# Mutating a minibinder against pufferfish ISG15

The target is ISG15, a ubiquitin-like modifier, from *Tetraodon nigroviridis*. The site spans a set of strands and their adjoining loops.

Target sequence: MDVTVTMLDGTSQTLRVNPRDTVGHLKAMIYQKFGVLPDRQKLVLVSGDEKKTLSGDSMSLSSVGLRSGSHITLLVTEPPKTTQVIQVLLKTQDGKLSKYDVKPDEAVTEFKKKVQTKERVQASQQRLLHQGREMMDGYKLSDYGVQNQSTIELMLHLRGG

Starting binder: NKDRRIRRFFKRLLQDYLGGELSEDELELFANQLMAIYRRRMRRLRRRRGAGDRRGRRRRARSQ

Here is the predicted structure of the unmutated complex.
């Protein structure tokens, strides 16, 4: 069946789809044709006065009401925010590993506060390293490539002793 | 001012066309996308000095 997909800037294409295909498959086709990542697609089926957001990527196109000649408005959403909590490992100078729950977009300063509470080390005395780079205040964990199960090393500023 | 009036116009168009399928945050986001499109086109028209005629306005790009 043929469906027409139109963006806000007027870009429009007709796609040939199978009624048994899923909404997720349609999003993949739209990615190929329009360059919009599936995570950034909001699809609204417009039939006269009726409007229906297509949700449920596993649902078939026929079950969500698509028919030949259907019109879909493609809306480009914000990139998915990183709201998932990940685990990172803090390696202390004695070699112990501690688990921390963080968000990738969490500030280095916020993470240092968590470390201060748990490890009893003032944030001002903390040097945090990831893959050999010191993590500076004013940046986010994700700016240093911190991911789930990343190891962050805790060093102390002084001790020249 | 003029940008606020045009932005309200885009929000109204989105509400008319898509109805209740947009949250308040989505309405703001897509109105801003329309503003960006509008500003790019107005910049081009001003450079050509053809910005005075509105009969050929870019409303056609919005299917209907």
């Amino acid at each position: 069946m043929d469906v027409t997909v139109t963006m806000l800037d007027g870009t429009s294409q007709t796609l040939r789809v199978n009624p048994r295909d899923t909404v997720g498959h349609l999003k993949a086709m739209i990615y190929q044709k329009f360059g919009v990542l599936p995570d950034r697609q909001k699809l609204v089926l417009v039939s006269g006065d009726e409007k229906k957001t297509l949700s449920g990527d596993s649902m078939s196109l026929s079950s969500v009401g698509l028919r030949s000649g259907s019109h879909i408005t493609l809306l480009v959403t914000e990139p998915p925010k990183t709201t998932q909590v990940i685990q990172v490992l803090l390696k202390t100078q004695d070699g112990k590993l501690s688990k921390y729950d963080v968000k990738p977009d969490e500030a280095v300063t916020e993470f240092k506060k968590k470390v201060q509470t748990k490890e009893r080390v003032q944030a001002s005395q903390q040097r945090l390293l990831h893959q050999g780079r010191e993590m500076m205040d004013g940046y986010k964990l994700s700016d240093y490539g911190v991911q789930n199960q990343s190891t962050i090393e805790l060093m102390l500023h002084l001790r020249g002793g | 001012n003029k940008d606020r009036r045009i932005r309200r116009f885009f929000k109204r168009l989105l509400q008319d066309y898509l109805g209740g399928e947009l949250s308040e945050d989505e309405l703001e986001l897509f109105a801003n996308q329309l503003m960006a499109i509008y500003r790019r086109r107005m910049r081009r028209l001003r450079r050509r000095r053809g910005a005075g005629d509105r009969r050929g306005r870019r409303r056609r790009a919005r299917s209907q």

The binder's first helix lies against target V44, V46, T73 and L75, and the following loop meets target K42 and K51 through T53. The second helix crosses target L75 through E78, reaching L8 and D9.

All structures and binding outcomes here are computed, not measured. Each mutant is built on and compared with the template, the best design so far, and its mutations carry forward only where stated. Mutations always refer to the binder.

## L14V+Y17T

In the first helix, L14 grazes target L8, while Y17 rests on target V46 and hydrogen-bonds to T73. The takeaway is that predicted binding deteriorates sharply.

V14 makes no lasting contact, T17 only brushes target K51, and binder E21 loses part of its hold. The β-branched replacements may disturb the helix, but neither is tested alone.

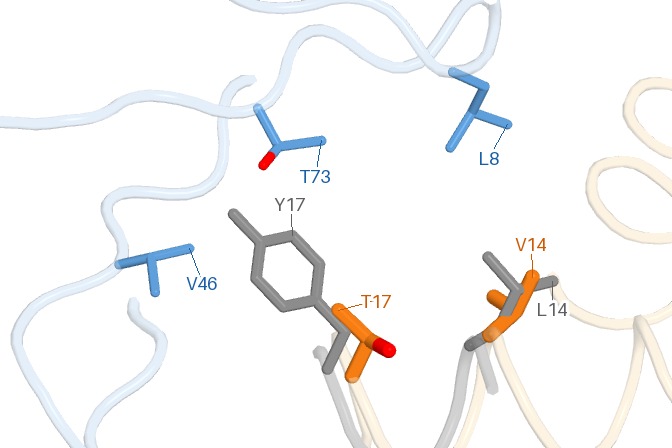
Y17T and L14V near target L8, V46 and T73, with old side chains gray, new ones orange and target residues blue. In every panel, a dashed line is a polar contact in that particular model; the text follows the consensus of the predictions, so the two can differ.

## Q33K+R62A

Q33, in the second helix, hydrogen-bonds to the backbone of target V76; R62, in the third, has no steady partner. The predicted affinity trails the template's.

K33 keeps the bond but sits near target R40, and binder L29 slips off target T77. Repulsion between the positive charges is a plausible cause.

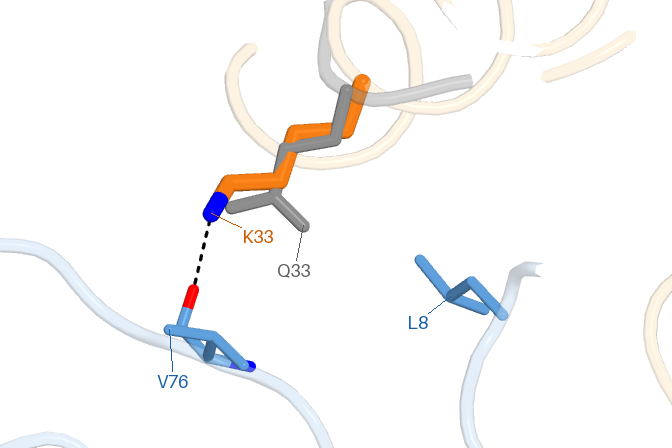
Q33K with target L8 and V76.

## D16Q+L18Q+E21H+R62W

D16 grazes target K51, L18 covers target V44 and L75, and R62 is free. In the loop, E21 lies along target V44, K51 and K52 and hydrogen-bonds to K42 and T53. This mutant, as modelled, binds far worse.

No reliable pose emerges. Making L18 polar or disrupting the E21 hydrogen bonds could each be responsible.

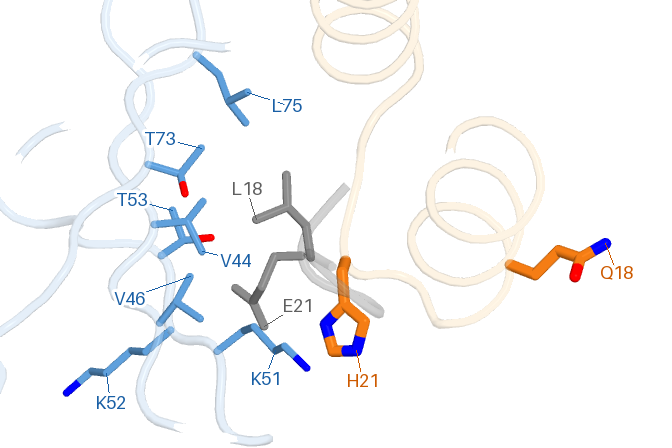
E21H and L18Q laid onto the template's pose, with target V44, T53 and L75.

## Y17K+D53E

Y17 touches target V46 and T73, while D53 occupies a loop outside the interface. The prediction marks this as probably a neutral change.

K17 only skims target V46 and K51, so the tyrosine ring appears dispensable here. Its loss alone is therefore unlikely to explain L14V+Y17T.

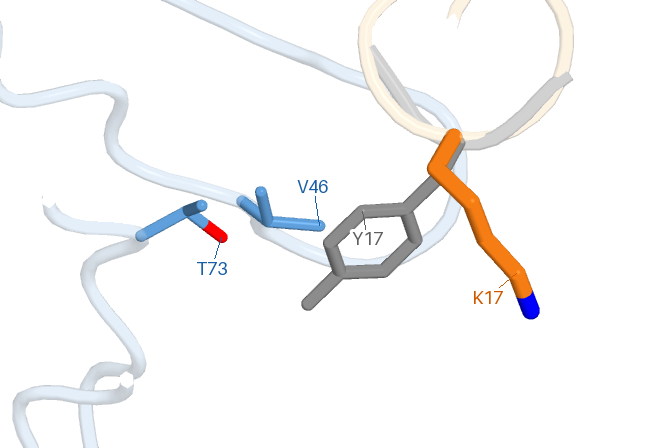
Y17K with target V46 and T73.

## E21R+A61Y

E21 hydrogen-bonds to target T53 amid the target's lysines; A61 has no steady contact. Following these mutations, the target is expected to be bound far more weakly.

The binder cannot be placed with confidence. Charge reversal beside target K42, K51 and K52 is the likeliest reason.

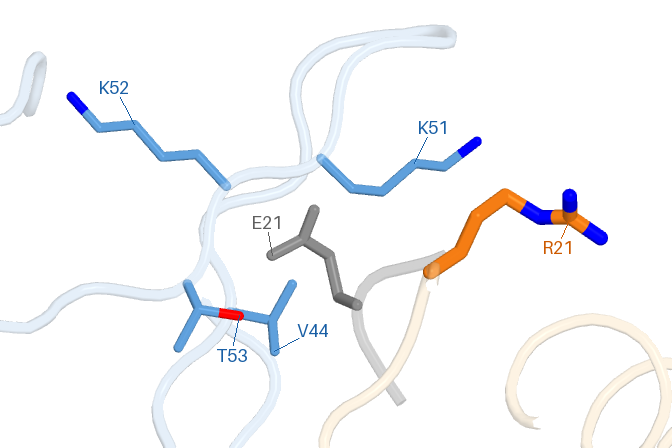
E21R laid onto the template's pose, with target V44, K51, K52 and T53.

## D16Q+F30W

D16 brushes target K51, while F30, in the second helix, nestles among target L8, L75, V76 and T77. The upshot is a steep fall in computed binding.

The pose becomes uncertain. Tryptophan may be too bulky for this spot, although D16Q could contribute.

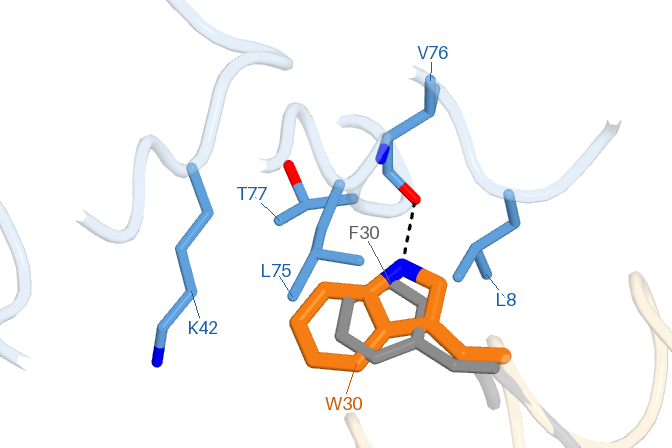
F30W with target L8, K42, L75, V76 and T77.

## L18F+R62L

L18 sits on target V44 and L75, and R62 is off the interface. The predicted affinity exceeds the template's, and this mutant becomes the template.

F18 keeps leucine's partners and adds target T73. Binder Y17 now leans on target K51 and forms a backbone hydrogen bond with it. Since L62 finds no partner, the gain probably comes from the ring covering more of the strand surface.

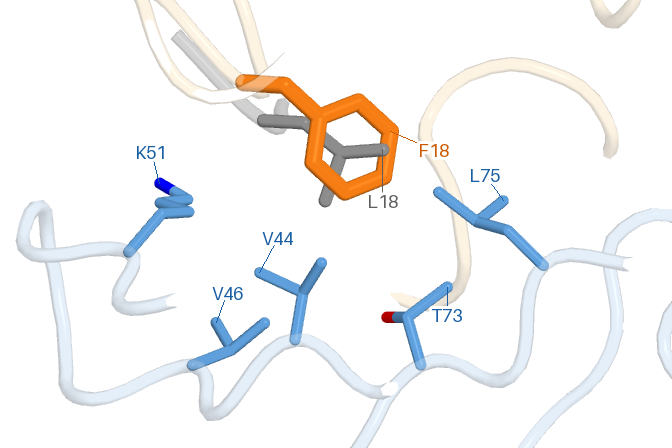
L18F with target V44, V46, K51, T73 and L75.

## Y17F+F30D+I37K+L62E

Y17 contacts target V46 and K51, F30 target L8, L75 and V76, and I37 target L8 and D9; L62 is free. This mutant is predicted to bind much worse.

No convincing pose remains. Burying aspartate against the target's leucines should be costly, though the other mutations may share the blame.

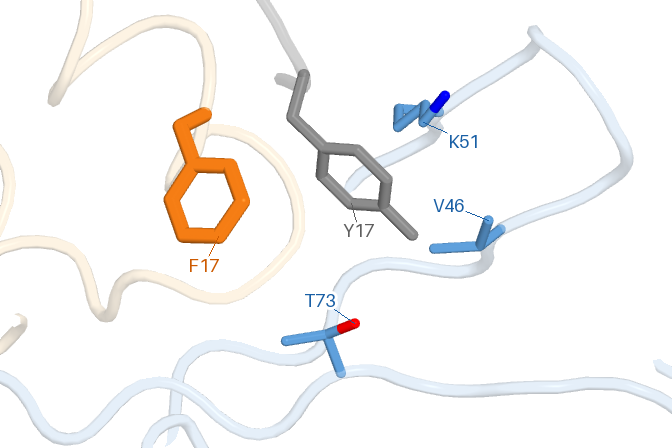
Y17F laid onto the template's pose, with target V46, K51 and T73.

## E24P+D25R+N32D+S63Q

E24, D25 and N32, in the second helix, have no steady contacts, and S63 grazes target T6. The prediction points to a better binder, and all four mutations enter the template.

R25 forms a salt bridge with target E78, while binder L22 eases off target K42. Replacing a like charge with an opposite one plausibly helps. Proline may also stabilize the start of the helix, and these effects cannot be separated.

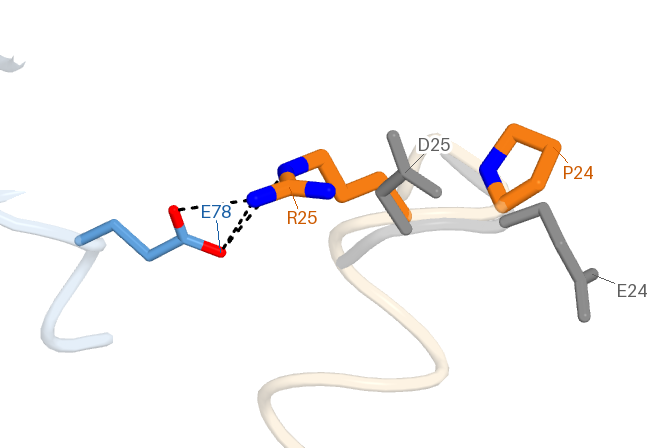
D25R and E24P with target E78.

## R48A+D53E

Neither R48, late in the second helix, nor the loop residue D53 engages the target. After these mutations, the target is expected to be bound about as well as before.

The replacements also stay unengaged, which likely explains the result.

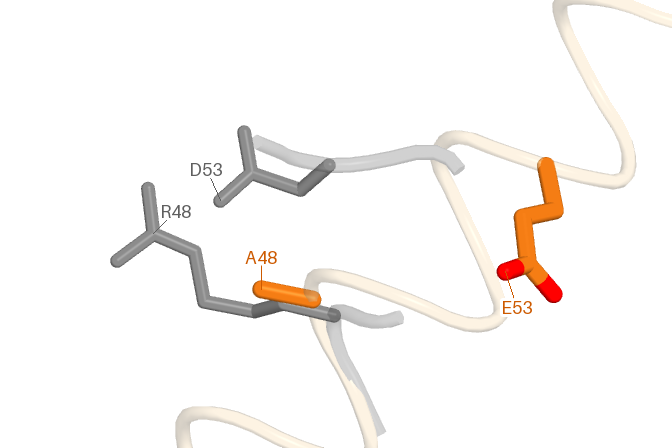
R48A and D53E, with no target residue near enough to draw.

## F18L+L22N+L29Y+I37T

F18 covers target V44, T73 and L75, and L22 skims target K42 and L75. L29 rests on target T77 and E78, and I37 on target L8 and D9. The takeaway here is a large drop in predicted binding.

N22 and Y29 gain hydrogen bonds to target K42 and R40, respectively. However, L18 loses target T73, T37 loses target L8, and binder Y17, E21 and E26 all loosen. The new polar contacts apparently cannot repay the lost packing.

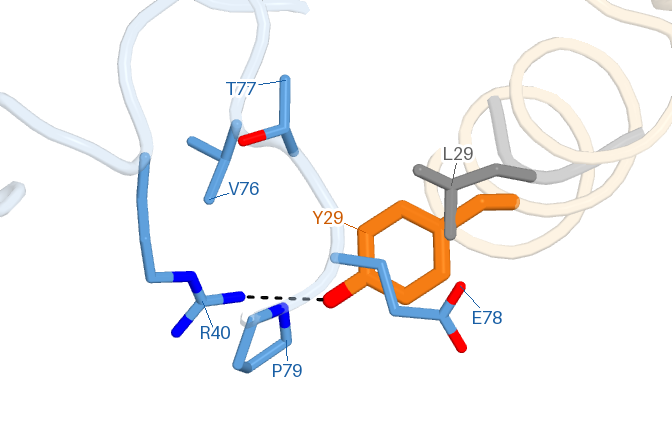
L29Y with target R40, T77 and E78.

## R49G+R54A

R49, in the second helix, and R54, in the next loop, lack steady target partners. The computed affinity roughly equals the template's.

G49 and A54 make no lasting contact either, suggesting that these arginines add little to binding.

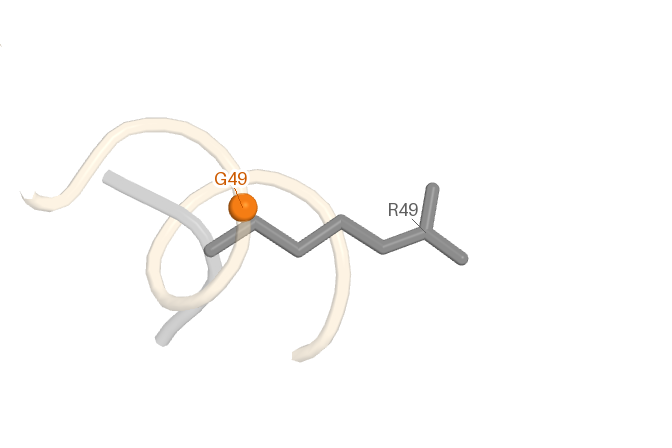
R49G, with no target residue close enough to show.

## Y17Q+Q33T+R41A+Q63Y

Y17 lies against target V46 and K51. Q33 and R41 hydrogen-bond to the target backbone at V76 and D9, respectively, and Q63 is free. This mutant is modelled as binding far less well.

Q17 merely grazes target K51, T33 settles against target L8, and A41 and Y63 lack partners. The shorter side chains at 33 and 41 probably cannot reach the backbone, which may compound the change at 17.

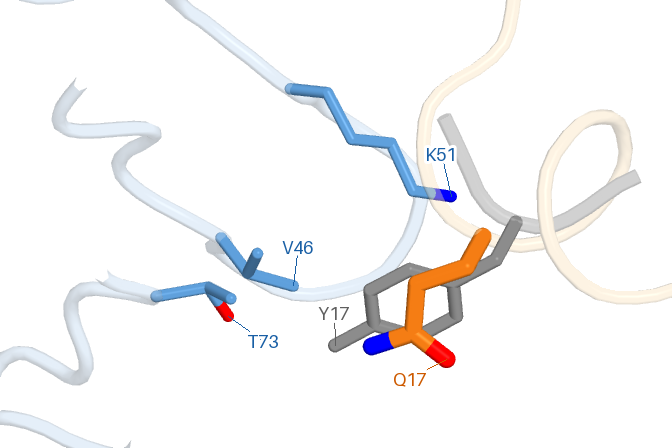
Y17Q with target V46, K51 and T73.

## E26D+L34R+I37Y+Q63A

E26 forms a salt bridge with target K42, L34 and I37 flank target L8, and Q63 has no partner. The prediction reads as a much poorer binder.

There is no dependable pose. Charge and bulk around target L8 may spoil the packing, and the shorter aspartate may reach target K42 poorly.

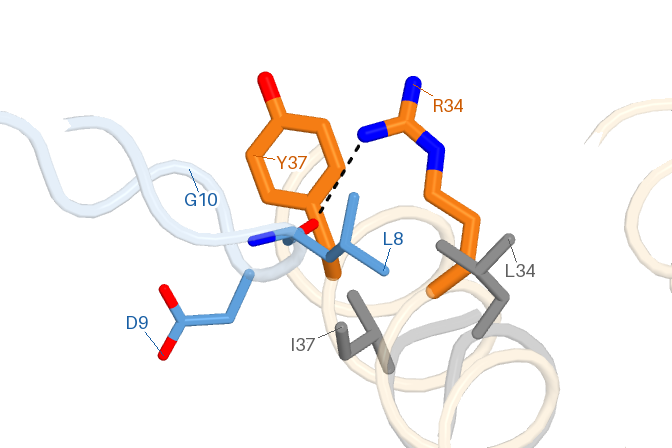
I37Y and L34R with target L8, D9 and G10.

## F18L+F30I+L34F+Q63Y

F18, F30 and L34 together cover target V44, T73, L75 and L8, while Q63 lies apart. Following these mutations, the target is predicted to be held far more weakly.

L18 keeps only target V44, and I30 only target L75; F34 and Y63 have no steady contact. Binder L22 regains target K42, but the thinner hydrophobic cover probably outweighs that.

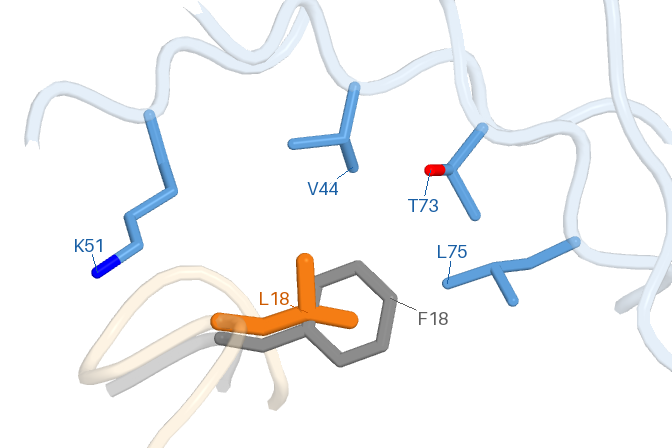
F18L with target V44, K51, T73 and L75.

## E21D+L34I

E21 runs along target K51 and K52 and hydrogen-bonds to K42 and T53; L34 touches target L8. In short, modelled binding deteriorates.

I34 still meets target L8, whereas D21 retains only its backbone hydrogen bond to target K42. With the charge unchanged, glutamate's extra reach seems to matter.

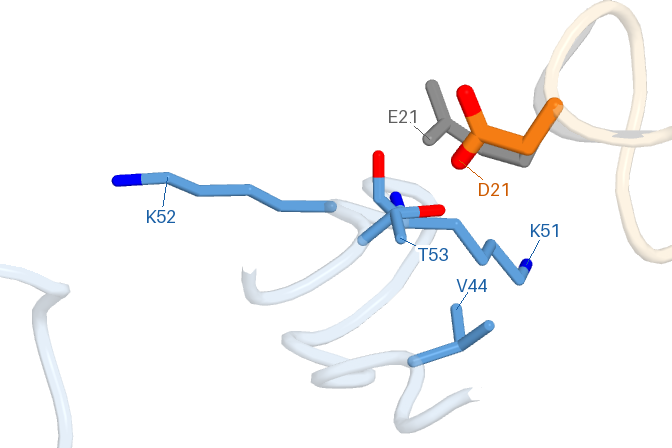
E21D with target V44, K51, K52 and T53.

## Y17Q+I37V

Y17 rests on target V46 and K51, and I37 on target L8 and D9. The expected affinity falls short of the template's.

Q17 only brushes tyrosine's partners, and V37 keeps target D9 but loses L8. Because lysine was tolerated at 17, the loss at 37 is a reasonable suspect, although Y17 makes different contacts in this template and may matter more.

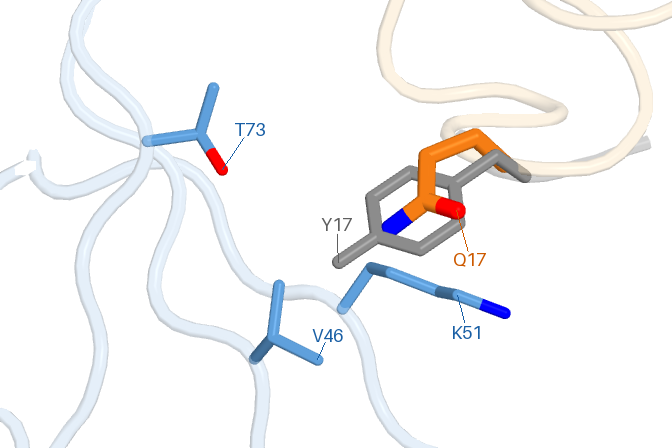
Y17Q beside target V46, K51 and T73.

## What this target wants from a binder

The best design carries L18F+E24P+D25R+N32D+R62L+S63Q. It is predicted to bind far better than the start, with a confidently modelled interface.

Final binder: NKDRRIRRFFKRLLQDYFGGELSPRELELFADQLMAIYRRRMRRLRRRRGAGDRRGRRRRALQQ

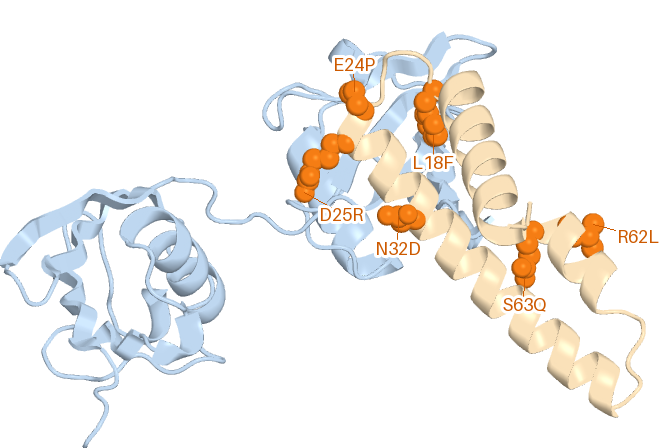
The final complex, with the target pale blue, the binder pale orange and side chains that differ from the start as orange spheres.

The predictions favor a hydrophobic center: phenylalanine at binder position 18 over target V44, T73 and L75, phenylalanine at 30 against target L8 and L75, and aliphatic L34 and I37 around target L8.

Around that center, they favor polar side chains with enough reach. Binder E21 bonds to target T53 among the lysines, E26 pairs with target K42, and R25 with target E78. Binder Q33 and R41 bond to the target backbone. At the edges, binder L29 rests on target T77 and E78, and Y17 on target V46 and K51, though the case for tyrosine is mixed.

The predictions disfavor a positive or shortened side chain at binder position 21, lysine at 33, and charged, bulkier or smaller replacements in the hydrophobic center. Most of these preferences are inferred from combined mutations. Binder positions 48, 49, 53, 54 and 62 lie off the interface and appear to tolerate change.